# Minibinder mutations against a bacterial dinitrogenase iron-molybdenum cofactor protein

The starting design was a helical minibinder of 67 residues, resting against helices and loops of its target, a bacterial dinitrogenase iron-molybdenum cofactor protein. All complexes were modelled, so structures and outcomes alike were predictions rather than measurements.

Target sequence: MKAAIATEGSRVAQHFGRCPHFTIVEIEGGSVISQERVVNPRAGPGSLPQFLKSQGIGLIICGGMGERAQVFFKQMGIDIILGVTGTIDEVVDNLTAGKLSGGKSLCPKGGGETVEPCDGKEER

Starting binder: MSEEEFRRRMAELFDEVIPDDSEEAFRRAIRLIRENWDLFERIYKNMTDEIEKLMFKFWFEEVKKNQ

Computed backbone of the complex, before any changes:
Amino acid sequence: MKAAIATEGSRVAQHFGRCPHFTIVEIEGGSVISQERVVNPRAGPGSLPQFLKSQGIGLIICGGMGERAQVFFKQMGIDIILGVTGTIDEVVDNLTAGKLSGGKSLCPKGGGETVEPCDGKEER
Amino acid sequence: MSEEEFRRRMAELFDEVIPDDSEEAFRRAIRLIRENWDLFERIYKNMTDEIEKLMFKFWFEEVKKNQ
């Protein structure tokens, strides 16, 4: 299966649609078959959905995504995991281990500069 | 308004709604569709590109919700 991870630098991007890069990961039998960092195709109207379809993406992983975008990508048959933070390496490891699950909370401010958990009990 | 211009404007508004979650762009898109309903319907019925059809299906459903 192939996943697109919204990427900013070495970390998961907080906002799906305006992230500078995607990390495209193919996983088979718990192993990474390929991993490639690509520039977010900001060319022209509708270029992002066409890109994701052309890559055969079945899963999007990001920090946050607007509700309308979520509806649209569901219509494309793409699953979404939200509320994900950390480095790309951490996310890929968790994904292959079956430990990556979606946060139901898009907290605290979504695409802002903050990447704190919703409950905020652990100081970081 | 020509079919080509309408499709271009709809796609531009889509790119503000989906990645930016712009409520203003959303409202403008819904208004544009309502003001040009016959054109929207004709384009949608004759559309062959699968992704573009999904984009127009998204708009069609949203217009129906706001009626």
């Amino acid at each position: 299966m192939k996943a697109a991870i919204a990427t900013e630098g070495s970390r998961v991007a907080q906002h799906f649609g305006r992230c500078p890069h995607f990390t495209i990961v193919e996983i088979e039998g718990g192993s990474v078959i390929s991993q490639e960092r690509v520039v977010n195709p900001r060319a022209g109207p509708g270029s992002l959905p066409q890109f994701l379809k052309s890559q055969g993406i079945g899963l999007i992983i990001c920090g946050g995504m607007g509700e309308r975008a979520q509806v649209f990508f569901k219509q494309m048959g793409i699953d979404i995991i939200l509320g994900v933070t950390g480095t790309i390496d951490e996310v890929v490891d968790n994904l292959t281990a079956g430990k990556l699950s979606g946060g139901k909370s898009l907290c605290p401010k979504g695409g802002g500069e903050t990447v704190e958990p919703c409950d905020g009990k652990e100081e970081r | 308004m020509s079919e080509e211009e309408f499709r271009r404007r709809m796609a531009e508004l889509f790119d503000e709604v989906i990645p930016d979650d712009s409520e203003e762009a959303f409202r403008r898109a819904i208004r544009l569709i309502r003001e040009n309903w016959d054109l929207f319907e004709r384009i949608y019925k004759n559309m062959t590109d699968e992704i573009e059809k999904l984009m127009f299906k998204f708009w069609f459903e949203e217009v129906k919700k706001n009626q």

The binder's Phe14, Ile18, Leu54, Met55 and Phe58 covered a hydrophobic target patch formed by Pro49, Ala69, Phe72, Phe73 and Met76. Binder Glu23 and Phe26 met target Arg68, while binder Asp49 and Ile51 met target Gln50.

Each mutant was made from, and compared with, the incumbent, the best design up to that point. Mutated positions always belong to the binder.

## 1. Glutamate in place of Phe26

Phe26, in the second helix, lay against target Arg68. With glutamate there, the modelled interface deteriorated. Glu26 formed a salt bridge with Arg68, but binder Glu23 lost its own, so the mutation probably sacrificed aromatic packing merely to relocate a charge pair.

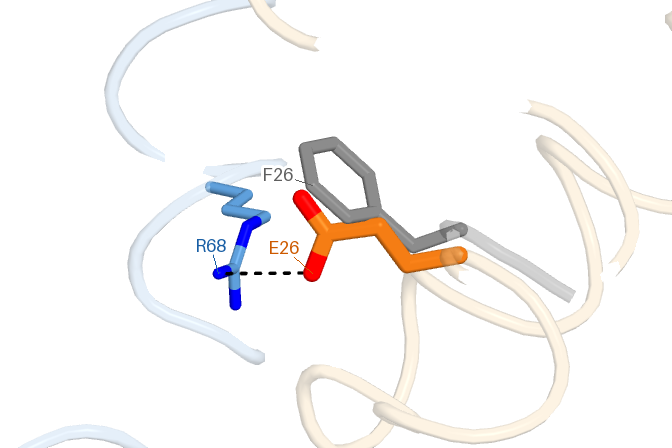
Glutamate (orange, new) in place of Phe26 (gray, old), with target Arg68 in blue. Dashes in these pictures mark polar contacts in a single prediction; the text follows the consensus of the predictions, so the two can differ.

## 2. Histidine in place of Phe14

From the first helix, Phe14 touched target Pro49 and Phe72. Predicted binding stayed about the same, and the starting design was retained. His14 kept only Phe72, and hydrogen bonds to target Gly46 and Gln50 disappeared elsewhere. New packing between binder Phe58 and target Val71 may have compensated.

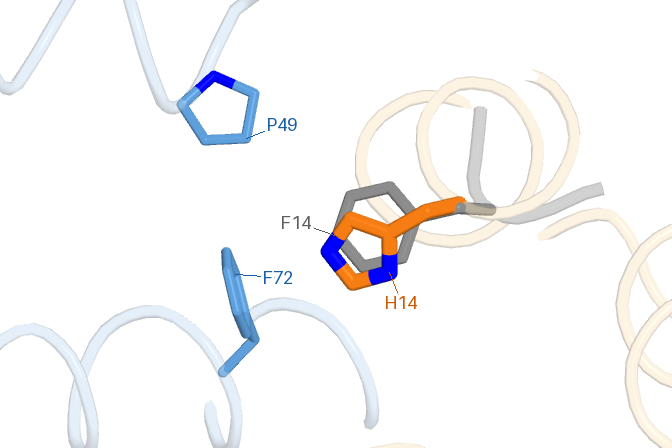
Histidine in place of Phe14, with target Pro49 and Phe72.

## 3. Glutamine in place of Asp21

The loop residue Asp21 grazed target Gly66 and Arg68. The modelled interface was no better or worse for the change. Gln21 settled against target Gly66 and Cys118, loop contacts that apparently added little.

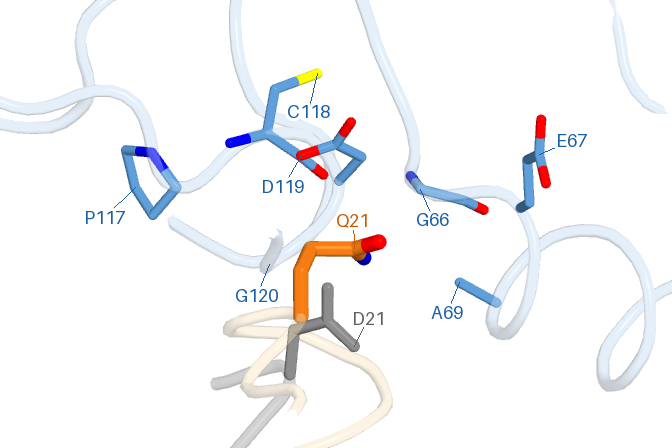
Glutamine in place of Asp21, with target residues including Gly66 and Cys118.

## 4. Methionine in place of Glu12

Glu12, in the first helix, only just reached target Pro45. Methionine left predicted binding essentially unchanged. It lay against the proline ring, perhaps too peripherally to matter.

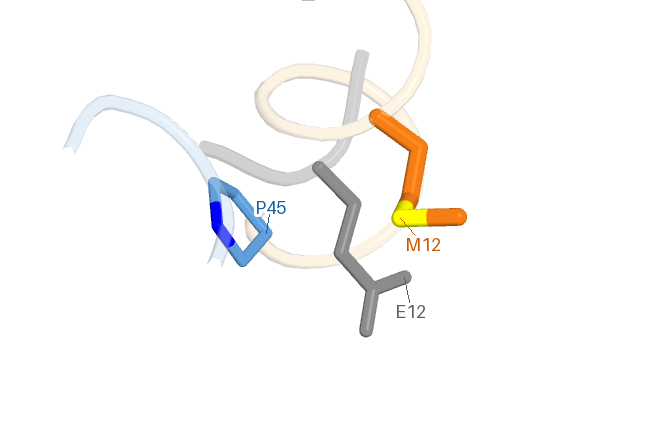
Methionine in place of Glu12, beside target Pro45.

## 5. Glutamine in place of Asp20

At the end of the first helix, Asp20 brushed target Arg18. The modelled interface held level. The backbone of Gln20 hydrogen-bonded to Arg18, and binder Pro19 made a backbone hydrogen bond with target Gly17. The contacts did not explain why no benefit followed.

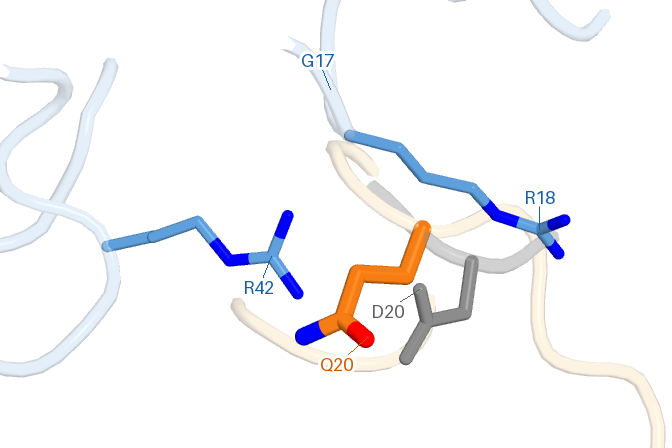
Glutamine in place of Asp20, with target Gly17, Arg18 and Arg42.

## 6. Tryptophan in place of Glu12

A large aromatic ring replaced Glu12, which had skimmed target Pro45. Predicted binding hardly moved, leaving the starting design as incumbent. Like methionine, tryptophan rested on Pro45, suggesting that extra hydrophobic bulk here was worth little.

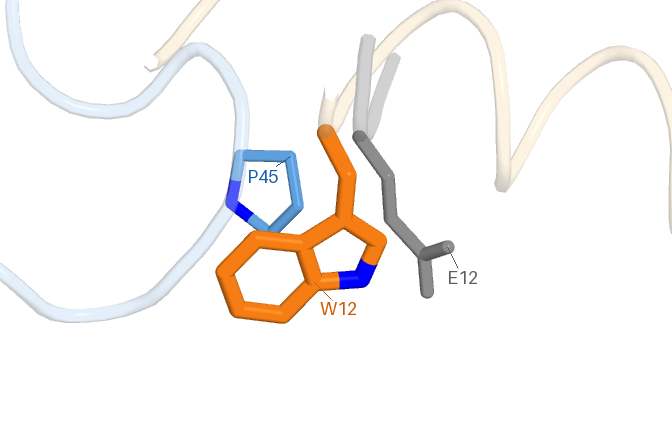
Tryptophan in place of Glu12, beside target Pro45.

## 7. Aspartate in place of Pro19, valine in place of Ile51, aspartate in place of Glu52

Pro19, late in the first helix, lightly touched target His15 and Gly17. In the fourth helix, Ile51 sat against target Pro49, Gln50 and Lys53, while Glu52 grazed that same glutamine. The modelled interface improved, and this mutant became the incumbent.

Asp19 pressed against Gly17 and formed a salt bridge with target Arg42, whereas Val51 and Asp52 kept their predecessors' partners. The new charge pair may have helped, but no mutation could be credited separately.

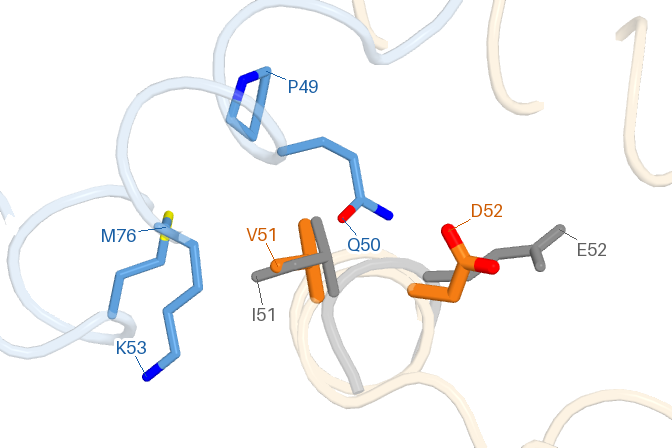
Valine in place of Ile51 and aspartate in place of Glu52, with target Pro49, Gln50, Lys53 and Met76.

## 8. Asparagine in place of Asp49

From a loop, Asp49 hydrogen-bonded to target Gln50. Predicted binding was much the same with asparagine, which was not kept. The hydrogen bond survived, so it apparently needed no negative charge.

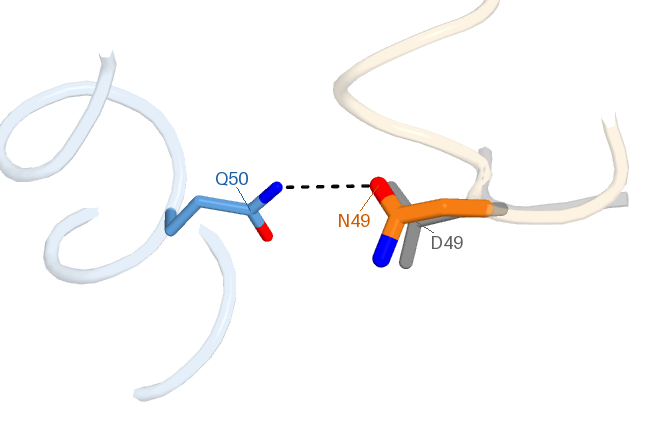
Asparagine in place of Asp49, beside target Gln50.

## 9. Glutamine in place of Asp19

Asp19 touched target Gly17 and paired with target Arg42. Glutamine was predicted to improve binding and was carried forward. It gave up the salt bridge but contacted target Gly17, Arg18 and Leu48, and hydrogen-bonded to the Arg18 backbone. Binder Asp20 and Asp21 also gained packing against target Arg18 and Cys118, respectively. The longer, neutral side chain probably fitted this loop more closely.

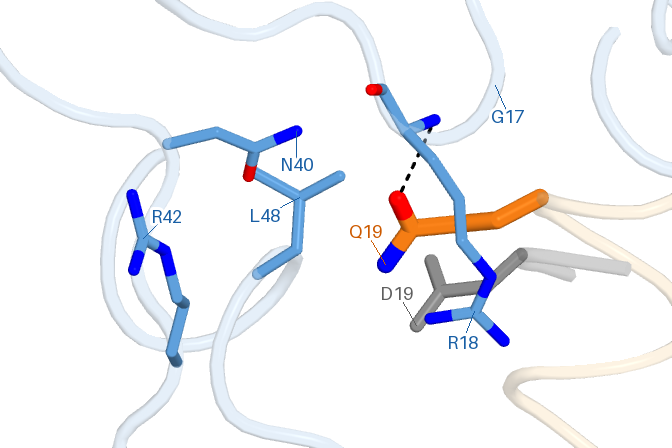
Glutamine in place of Asp19, with target Gly17, Arg18, Asn40, Arg42 and Leu48.

## 10. Aspartate in place of Gln19, histidine in place of Asn36, isoleucine in place of Val51

Gln19 engaged target Gly17, Arg18 and Leu48, and Val51 met target Pro49, Gln50 and Lys53. The loop residue Asn36 had no lasting target partner. Together, the mutations were predicted to impair binding.

Asp19 retained only Gly17, without recovering its earlier salt bridge, while Ile51 added target Met76 and His36 stayed unengaged. Losing the glutamine's contacts was a plausible cause, though this mutant did not isolate it.

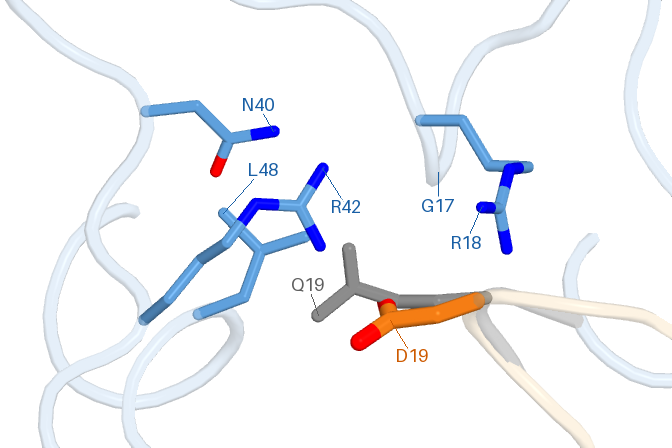
Aspartate in place of Gln19, with target residues including Gly17, Arg18 and Leu48.

## 11. Glycine in place of Glu23

Glu23, in the second helix, formed a salt bridge with target Arg68. The modelled interface deteriorated. Gly23 made no stable contact, and binder residues 19 to 21 lost interactions with target Arg18 and Cys118. The missing charge pair was a likely cause, and glycine may also have loosened the helix.

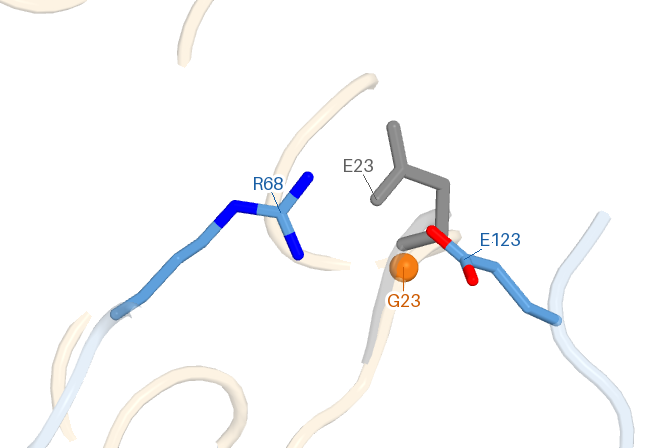
Glycine in place of Glu23, with target Arg68 and Glu123.

## 12. Valine in place of Ala11, threonine in place of Phe14, serine in place of Met55

Ala11, in the first helix, touched target Pro45, while Phe14 and the fourth helix's Met55 shared target Phe72. Predicted binding remained comparable, and the incumbent stayed. Each replacement kept its partner, and binder Ile18 gained target Pro49. Large side chains at 14 and 55 seemed dispensable, at least in this combination.

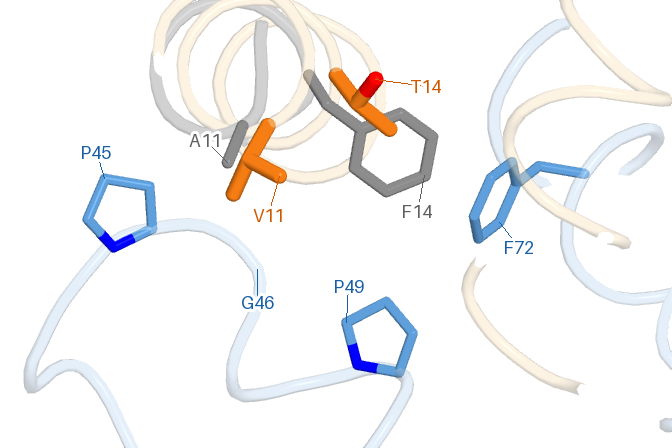
Valine in place of Ala11 and threonine in place of Phe14, with target Pro45, Gly46, Pro49 and Phe72.

## 13. Serine in place of Gln19

Gln19 spanned target Gly17, Arg18 and Leu48. Shortening it to serine was predicted to impair binding. Ser19 still touched Gly17 and Arg18 but lost Leu48 and the hydrogen bond to the Arg18 backbone. As with aspartate, polarity without reach appeared insufficient.

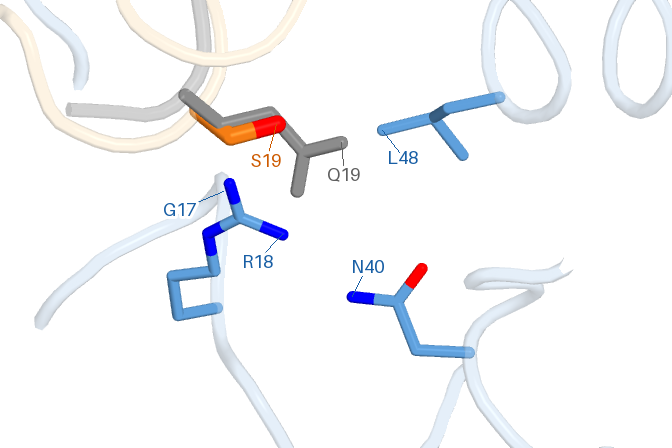
Serine in place of Gln19, with target Gly17, Arg18, Asn40 and Leu48.

## 14. Glutamine in place of Ile18

Ile18, in the first helix, nestled among target Ala69, Phe72 and Phe73. The modelled interface deteriorated with glutamine, which kept only Ala69. A polar amide was presumably a poor substitute for a branched hydrocarbon beside these aromatic rings.

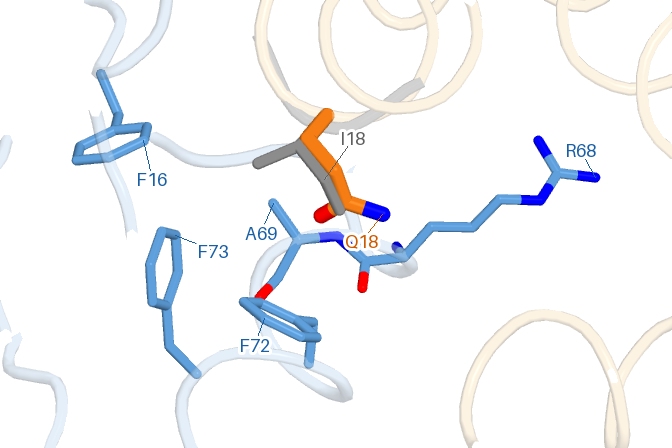
Glutamine in place of Ile18, with target residues including Ala69, Phe72 and Phe73.

## 15. Lysine in place of Ala11, lysine in place of Glu23, leucine in place of Phe26

Ala11 lay on target Pro45, while Glu23 and Phe26 engaged target Arg68. The combination was predicted to impair binding.

Lys11 only grazed target Pro45 and Gly46, Lys23 lost the salt bridge, and Leu26 still touched Arg68. Binder Glu62 paired with Arg68 instead, but binder Gln19 and Asp20 lost contacts with target Arg18. Charge reversal at 23 may have contributed, consistent with the glycine mutant, although the effects could not be separated.

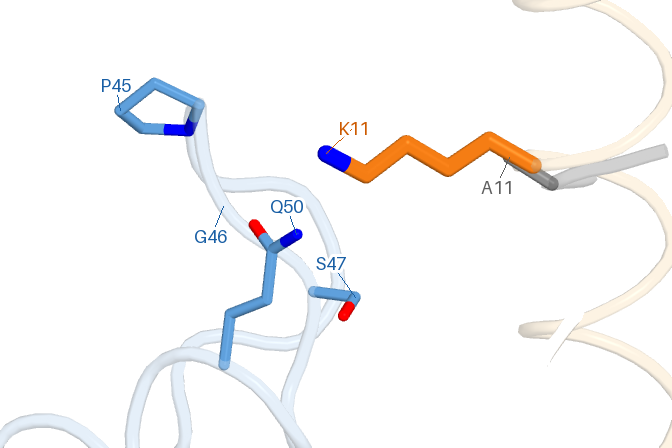
Lysine in place of Ala11, with target Pro45, Gly46, Ser47 and Gln50.

## 16. Histidine in place of Phe14

In this incumbent, Phe14 leaned on target Phe72 alone. The modelled interface improved, and histidine was adopted. His14 kept Phe72, binder Ile18 gained target Pro49, and binder Met55 lost Phe72.

The smaller ring may have eased repacking, but mutant 12 gained the same Ile18 contact without benefit, so the contacts left the result partly unexplained. Histidine had been neutral in the starting design, suggesting that its value depended on the intervening mutations.

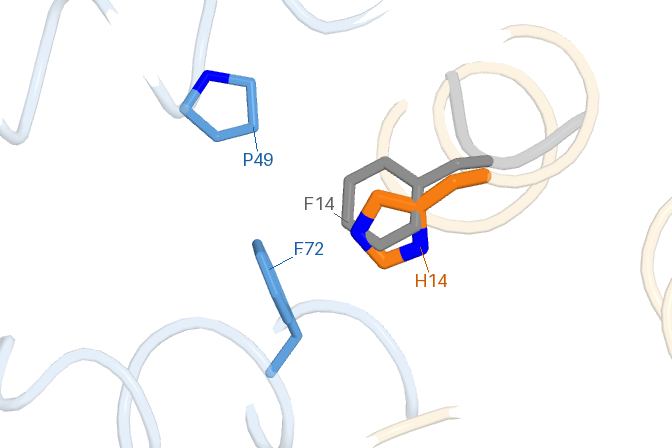
Histidine in place of Phe14, with target Pro49 and Phe72.

## 17. Lysine in place of Glu50

Glu50, in the fourth helix, formed a salt bridge with target Lys53. Reversing its charge made little difference to predicted binding, and the incumbent stood. Lys50 found no stable partner. The bridge had come and gone in earlier models and probably contributed little.

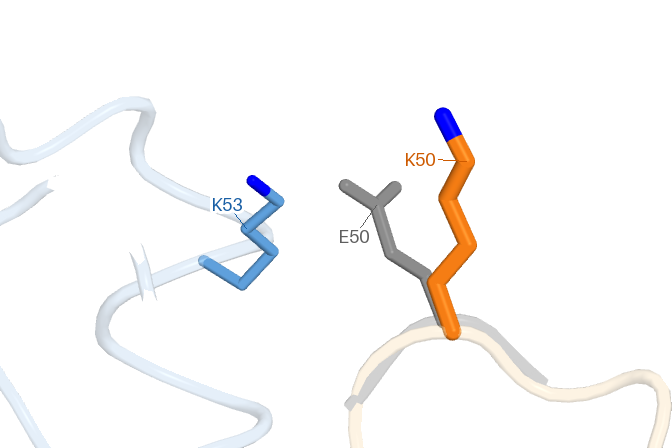
Lysine in place of Glu50, with target Lys53.

## The final design

Mutant 16 was the best overall, with predicted binding far better than that of the start. It carried histidine in place of Phe14, glutamine in place of Pro19, valine in place of Ile51 and aspartate in place of Glu52, and its interface was modelled with confidence.

Final binder: MSEEEFRRRMAELHDEVIQDDSEEAFRRAIRLIRENWDLFERIYKNMTDEVDKLMFKFWFEEVKKNQ

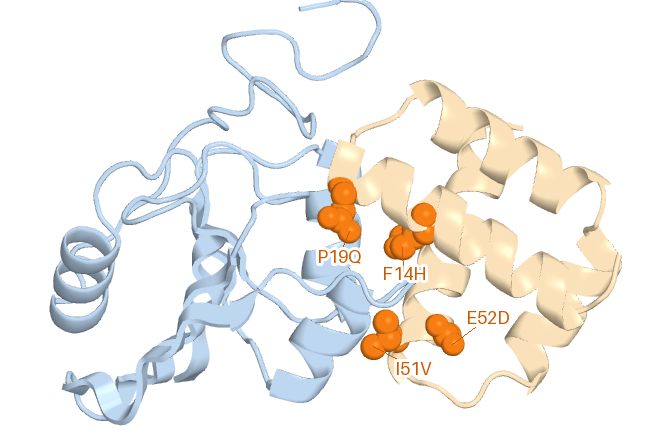
The final complex, with the target pale blue, the binder pale orange and side chains differing from the start as orange spheres.

## What this target wants

The predictions favored a hydrophobic side chain at binder position 18, against target Ala69 and Phe72. At 19 they favored glutamine, long enough to reach target Leu48 while hydrogen-bonding to the backbone of target Arg18. Target Arg68 was best served by an acidic residue at 23 alongside nonpolar packing from binder Phe26. Histidine was preferred at 14, beside target Phe72, but only in the later background. Binder Val51, Leu54 and Phe58 completed the hydrophobic face, though none was tested alone.

The predictions disfavored shortening position 19, putting a polar side chain at 18, removing the acid at 23 or adding a competing acid at 26. The changes tried at 12, 20, 21, 49 and 50 were tolerated but brought no predicted gain, even when they added contacts.